Mutational analysis of a minibinder against a Bacteroidales GNAT acetyltransferase

The surface covered by the binder comprised the N-terminal helix of a GNAT family acetyltransferase from Bacteroidales, an exposed edge of its β-sheet and part of a further helix. The 75-residue minibinder laid a short strand along the sheet edge and set its helices against the adjoining nonpolar side chains. All structures and binding outcomes described here were predicted from modeled interfaces, and none was measured.

Target sequence: MMDWMYSIENLHKQMEKEGHIYYIAYEECEAAGYVSIRQEDKDLFHLEKIYVIPYYQKYHLGRQLFQQAIKGIKELHPAPCRMELNVNRNNPALGFYEHMGMKKVREGDFPIGNGYYMNDYIMGLDI

Starting binder sequence: QKRRITIKKFTEEDLKKALKNPKFREILKKLAEKAKKNPEAFYEALASAKAQGGLSKEDREFLDLLLLMIAPYMR

In silico complex, binder last:
């Protein structure tokens, strides 16, 4: 089964049952990227996905979507809380999240078969 | 700089509005059938659906979100 079919199938569930909220960025009338958030616990939110179409991968759109996630969380939850996300240790985006002020709060090695591991950080930001 | 970025929020409420339109539900049914074939067929059907008139704002926003979600799998 292809991952993209699964993602489409899960979109309805994510919005209906898990409370995922999406923010879609447009340059003029062209969809250029998105970010999604959900509330995981009383004072804890998760940034689920952030994506920018390669043509629009300018420093500002990724930053704007990240800042929109924070703004969206604060509109839902003005009191102090935490935003977290998962990122592979070797993912180039790690530097971007650190530049935006996130810090590693947890890490783990998760087996994925054949003696290989998924090396993830959980990054956090108090907001 | 003349670049203008607009950010639109899309929630469960917006999806409910889109799904009230029977024509849009038929479009989504056809898209689901194309999704069973391959991502290129799905993308082409999605682009064609987006080009059609008579879609509400919420309908178009949902299709845009689907396009963005499939984009990493396209070349």
């Amino acid at each position: 089964m292809m991952d993209w079919m699964y993602s489409i199938e899960n979109l309805h569930k994510q919005m209906e049952k898990e409370g995922h909220i999406y923010y879609i960025a447009y340059e003029e009338c062209e969809a250029a990227g998105y970010v999604s958030i959900r509330q995981e616990d009383k004072d804890l939110f998760h940034l689920e996905k952030i994506y920018v179409i390669p043509y629009y991968q300018k420093y500002h759109l990724g930053r704007q979507l990240f800042q929109q996630a924070i703004k969206g969380i604060k509109e839902l939850h003005p009191a102090p809380c935490r935003m977290e996300l998962n990122v592979n240790r070797n993912n180039p985006a790690l530097g971007f999240y650190e530049h935006m002020g996130m810090k590693k709060v947890r890490e783990g090695d998760f087996p994925i078969g054949n003696g290989y591991y998924m090396n993830d950080y959980i990054m956090g930001l108090d907001i | 700089q003349k670049r203008r970025i607009t950010i639109k929020k899309f929630t469960e409420e917006d999806l409910k509005k889109a799904l009230k339109n029977p024509k849009f539900r038929e479009i989504l049914k056809k898209l689901a059938e194309k999704a069973k074939k391959n991502p290129e067929a799905f993308y082409e059907a999605l682009a064609s659906a987006k080009a059609q008139g008579g879609l509400s704002k919420e309908d178009r926003e949902f299709l845009d979100l689907l396009l963005l979600m499939i984009a990493p799998y396209m070349r």

In each round, a script introduced mutations into the parent sequence, meaning the best design up to that point. Mutations always refer to the binder.

The first round introduced I7Y+A35G+N38S. Binder I7 lay against target Y23, A25 and Q68, while A35 touched target W4 and N38 grazed it. The predicted binding outcome, relative to the starting design, was a gain, and all three mutations were carried forward. Y7 gave up target Y23 but reached Q64 and L65, and binder R3 gained hydrogen bonds to target Y55 and Y59. The larger ring may have bridged sheet and helix better, although its contribution was not isolated.

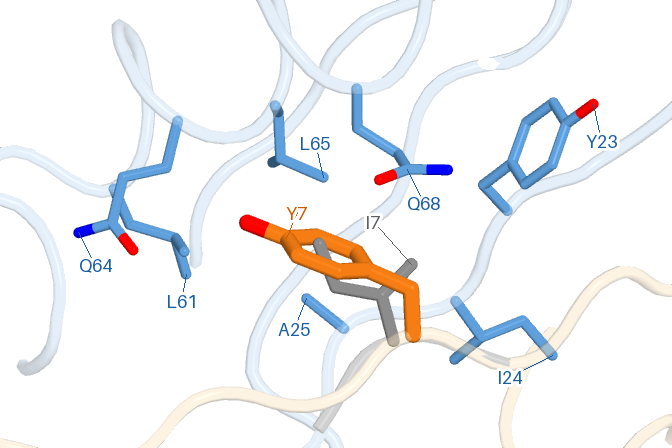
I7Y near target A25, Q64, L65 and Q68, with the old side chain gray, the new one orange and target residues blue. These views use one predicted model apiece and draw its polar contacts as dashes; the description keeps to bonds found in a majority of the models.

Next came E12Y+L31V. Binder E12 rested on target M15 and E16, close to the latter's like charge, and L31 had no lasting contact. Our calculations indicated that the pair favored complex formation, and it joined I7Y+A35G+N38S in the parent sequence. Y12 kept both neighbors and added target H12, whereas V31 made no stable contact. Relief of charge repulsion and added aromatic packing offered a plausible explanation.

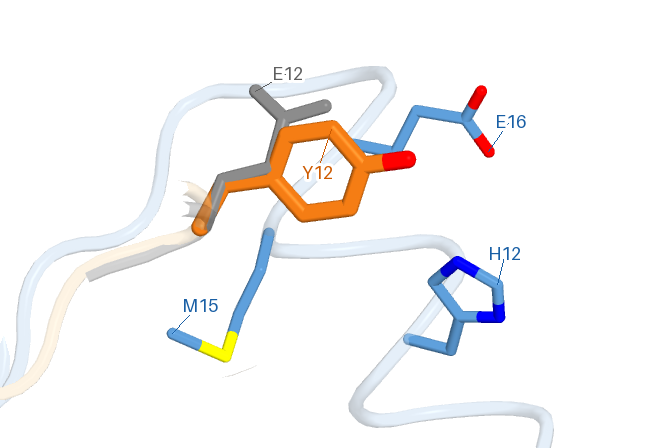
E12Y beside target H12, M15 and E16.

In the third round, G35H+I70W altered two neighbors of target W4: G35, whose backbone now hydrogen-bonded to it, and I70, which leaned against it. Modeled target engagement fell far below that of the parent sequence. Both new rings touched W4, and W70 reached target M2, but the hydrogen bond and the contact from binder P39 disappeared. The added bulk probably crowded the tryptophan.

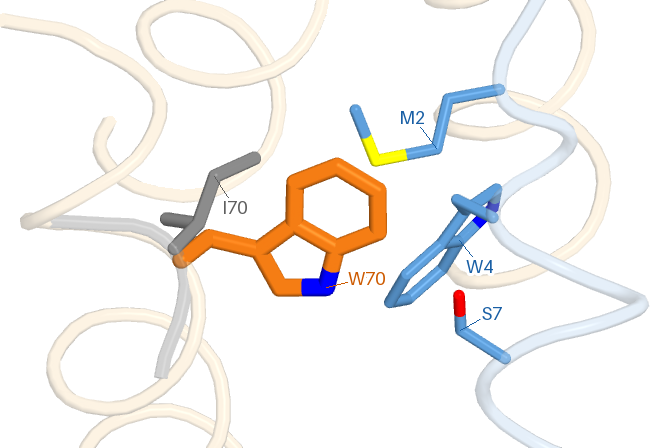
I70W with target M2, W4 and S7.

G35D+F42M+F62Y revisited the glycine and changed F42, which met target W4 and I8, and F62, which met target I8 and L11. Against the parent sequence, the predicted result was a loss. D35 lacked the backbone bond to W4, and neither M42 nor Y62 retained I8. A new hydrogen bond from Y62 to target H12 apparently did not compensate.

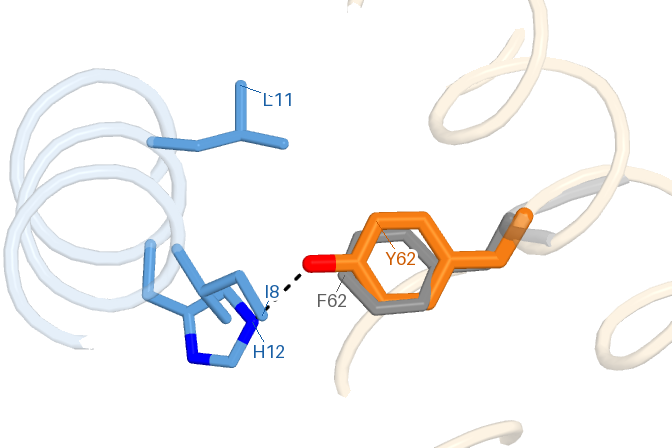
F62Y with target I8, L11 and H12.

The fifth round tested Y12H+D64L. Binder Y12 covered target H12, M15 and E16, while D64 hydrogen-bonded to target Y26 and touched A31. The calculations indicated that these mutations strongly disfavored complex formation. The new histidine stayed near the same residues, but L64 lost steady contact. Leucine cannot accept a side-chain hydrogen bond from tyrosine, which may explain part of the decline.

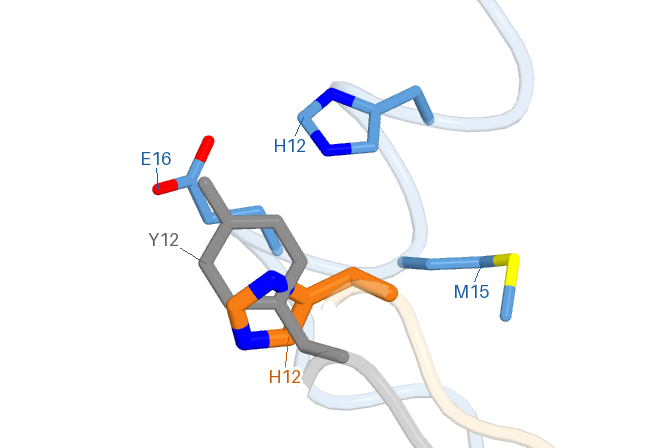
Y12H beside target H12, M15 and E16.

R3E+L65N replaced an arginine that formed a salt bridge with target E27 and a hydrogen bond with Y59, and a leucine nestled among target L11, Y22, I24 and Y34. Predicted engagement was greatly reduced from that of the parent sequence. E3 set like charges together at E27, and N65 kept only I24 while hydrogen-bonding to target Y26. Both repulsion and the loss of nonpolar packing were likely costs.

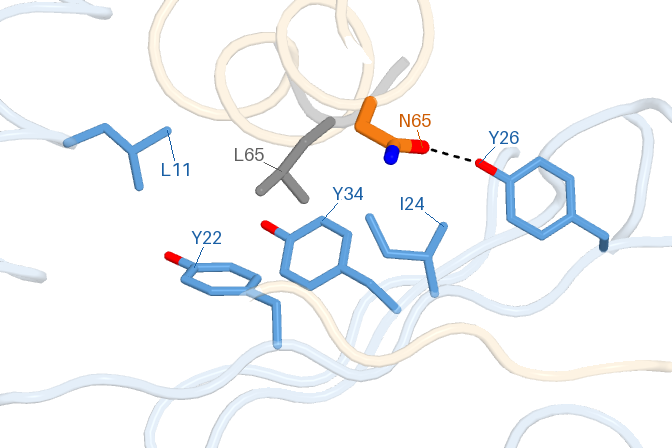
L65N among target L11, Y22, I24, Y26 and Y34.

The seventh round introduced F42L+E61D. Binder F42 spanned target W4 and I8, whereas E61 only brushed target I24 and Y26. The modeled outcome was a wash, and the parent sequence was retained. L42 kept W4 but not I8, and D61 remained peripheral, suggesting that a smaller hydrophobic side chain could serve at position 42.

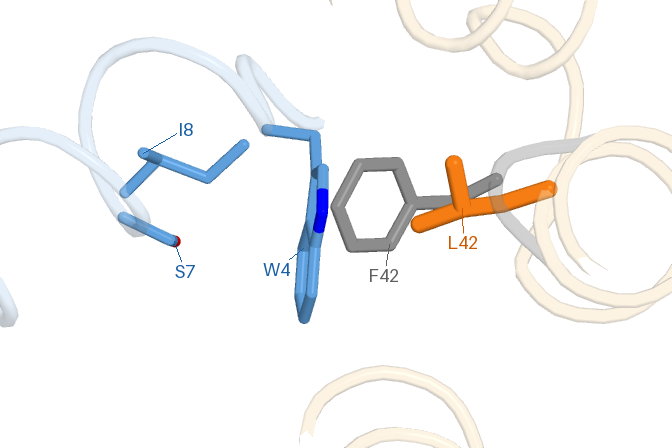
F42L with target W4, S7 and I8.

S38W+Y73F changed a serine whose backbone hydrogen-bonded to target W4 and a tyrosine that lay against target D3. By our calculations, the pair heavily disfavored association. W38 touched W4, but the backbone bond and the contact from binder P39 were gone, and F73 disengaged. A bulky residue may have distorted the loop around W4.

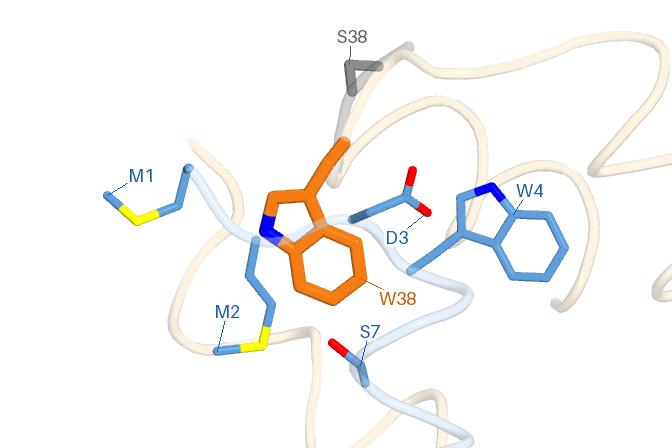
S38W near target M1, M2, D3, W4 and S7.

The ninth round combined I5T+Y7H+L68F. Binder I5 touched target E27 and L61, Y7 spanned target A25, Q64, L65 and Q68, and L68 covered target A31, G33, Y34, Y51 and I53. Computed engagement was reduced relative to the parent sequence. T5 hydrogen-bonded to E27 and F68 added target A32, but H7 lost Q64 and L65, and binder M69 left target L11 and Y22. Poorer nonpolar packing may have outweighed the additions.

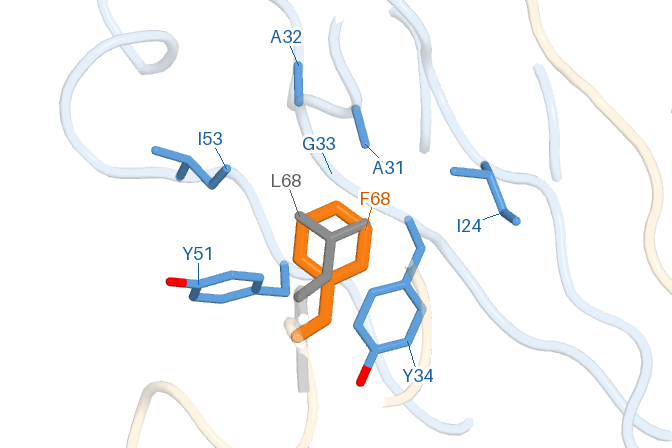
L68F over target A31, A32, G33, Y34, Y51 and I53.

P39K+F42Y+L66V addressed the target's N-terminal helix, where binder P39 met W4, F42 met W4 and I8, and L66 met S7 and I8. The predicted outcome was a loss against the parent sequence. K39 and Y42 both held W4, but Y42 exchanged I8 for a hydrogen bond to S7, and V66 retained only I8. A looser, more polar enclosure of the helix was one possible cause.

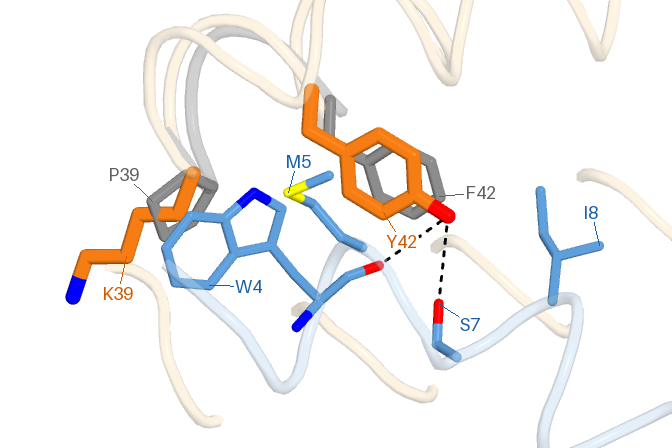
F42Y and P39K with target W4, M5, S7 and I8.

The eleventh round tested R4K+F62Y+Y73L. Binder R4 skimmed target Y26, E27 and E28, F62 contacted target I8 and L11, and Y73 contacted target D3. Calculations indicated that the set was neutral toward complex formation, and it was not adopted. K4 stayed marginal, Y62 only grazed L11, and L73 shifted to target W4. These positions seemed tolerant, although opposing effects could have canceled.

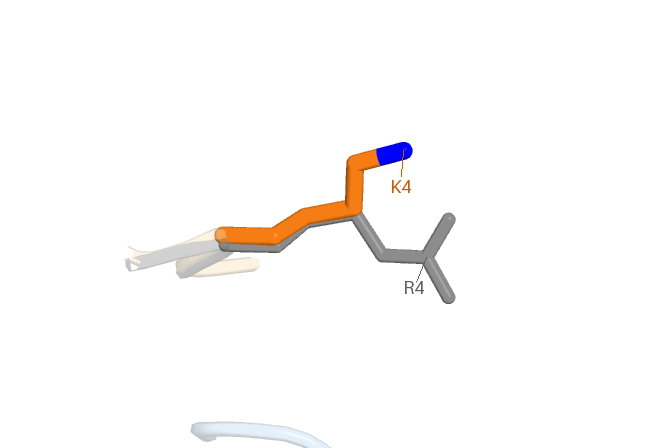
R4K, with no target residue close enough to be drawn.

L15M+L19W+L65W replaced three leucines: L15 against target H12, L19 at its fringe, and L65 among target L11, Y22, I24 and Y34. Modeled engagement was far weaker than for the parent sequence. Binder M15 and W65 both reached target M15, and W19 remained peripheral. However, W65 lost Y34, and binder F42 and F62 lost target I8 and L11, respectively. Tryptophan was perhaps too large for this pocket.

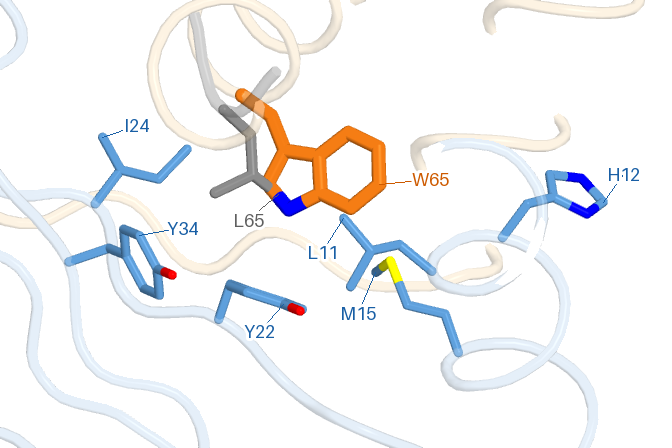
L65W among target L11, H12, M15, Y22, I24 and Y34.

The thirteenth round, F42S+D64M+L68F, changed the phenylalanine on target W4 and I8, the aspartate bonded to target Y26, and the leucine spread from target A31 to I53. The predicted outcome was a large loss. S42 disengaged, M64 merely brushed A31, and F68 kept only target Y51 and I53. Weakening several anchors at once probably accounted for the size of the effect.

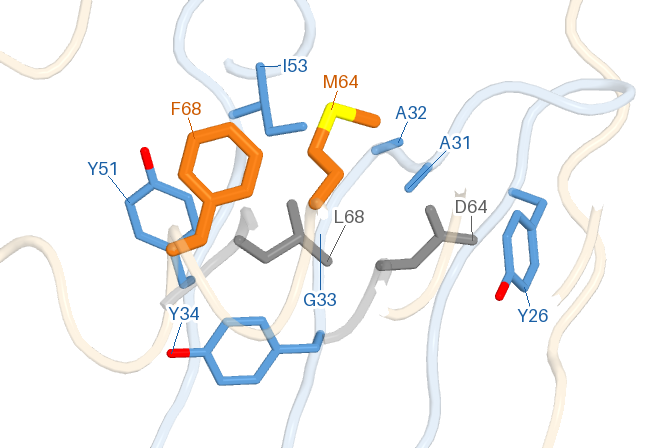
L68F and D64M near target Y26, A31, Y34, Y51 and I53.

T6W+S38F altered two residues that made backbone hydrogen bonds, T6 with target Y26 and S38 with target W4. Our calculations indicated that the pair disfavored complex formation. W6 preserved strand pairing, lay against Y26 and hydrogen-bonded to the backbone of target E28, whereas F38 lost steady contact. As with S38W, bulk at position 38 was a likely liability.

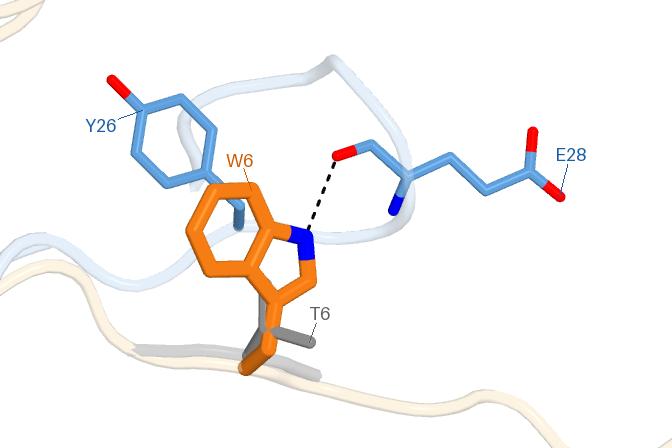
T6W beside target Y26 and E28.

In the fifteenth round, R3A+L65M returned to the arginine paired with target E27 and Y59 and to the leucine in the pocket beside target Y34. Predicted engagement was lower than for the parent sequence. A3 still touched both partners but had neither the salt bridge nor the hydrogen bond, and M65 lost Y34. Either deficit could have contributed.

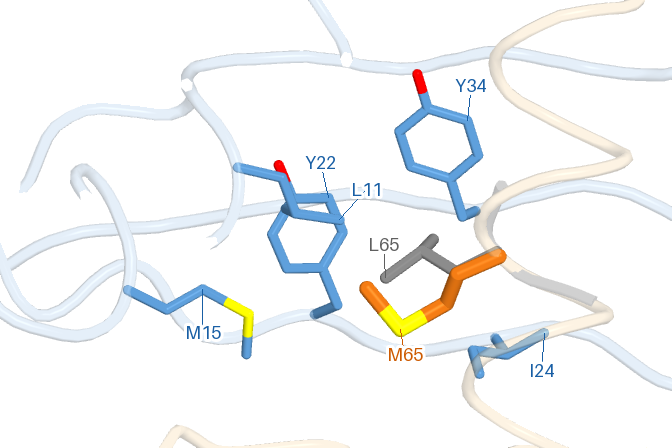
L65M among target L11, M15, Y22, I24 and Y34.

R4F+E61Q+A71M changed R4 and E61, both in glancing contact around target Y26, and A71, which rested on target Y51. Compared with the parent sequence, the computed outcome was essentially even, and the mutations were set aside. F4 and Q61 remained marginal and M71 kept Y51, consistent with tolerant positions at the rim.

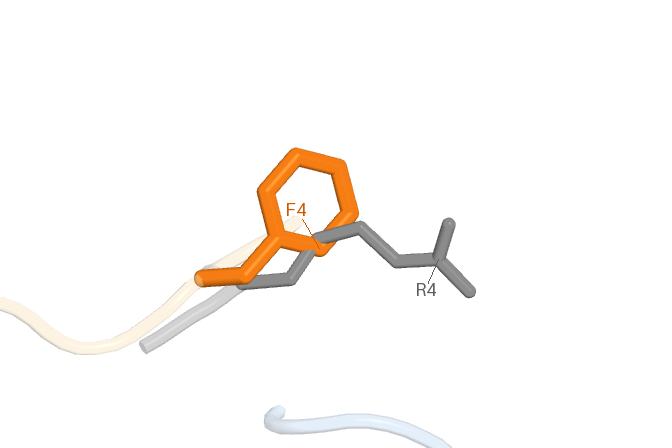
R4F, shown without target residues because none lies close enough.

The seventeenth round introduced F10M+D64V. Binder F10 lay on target M15 and paired through its backbone with Y22, while D64 hydrogen-bonded to target Y26. The calculations indicated that complex formation was disfavored. M10 kept the pairing but moved from M15 to target Y22 and I24, and V64 made only faint contacts. The missing bond to Y26 was again a plausible cause.

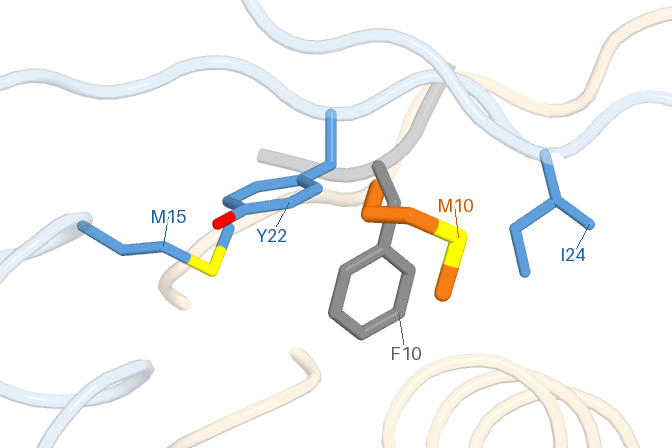
F10M with target M15, Y22 and I24.

The best design overall was that of the second round, I7Y+E12Y+L31V+A35G+N38S. It was predicted to bind better than the starting design, and its interface was modeled with confidence.

Final binder sequence: QKRRITYKKFTYEDLKKALKNPKFREILKKVAEKGKKSPEAFYEALASAKAQGGLSKEDREFLDLLLLMIAPYMR

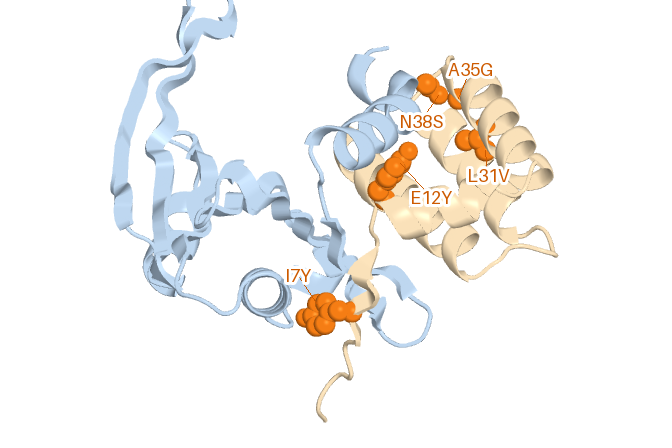
The final complex, with the target pale blue, the binder pale orange and side chains that differ from the start as orange spheres.

Taken together, the predictions favored a binder strand whose residues 6, 8 and 10 paired with target Y26, I24 and Y22, flanked by tyrosines at position 7, reaching toward target Q64 and L65, and at position 12, over target H12, M15 and E16. They favored leucine at positions 65 and 68, with M69 alongside, to cover the nonpolar surface around target L11, Y22 and Y34. The preferred polar anchors were R3, facing target E27 and Y59, and D64, facing target Y26. Around target W4, the models favored small residues at positions 35 and 38 and phenylalanine or leucine at 42, while positions 4, 61 and 71 appeared permissive.

The predictions argued against acidic side chains facing target E16 or E27, added bulk at positions 35, 38 and 70, nonpolar replacements for D64, and polar or oversized residues at position 65. Because mutations were always made in combination, these preferences remain inferences, best supported where different substitutions at one position pointed the same way.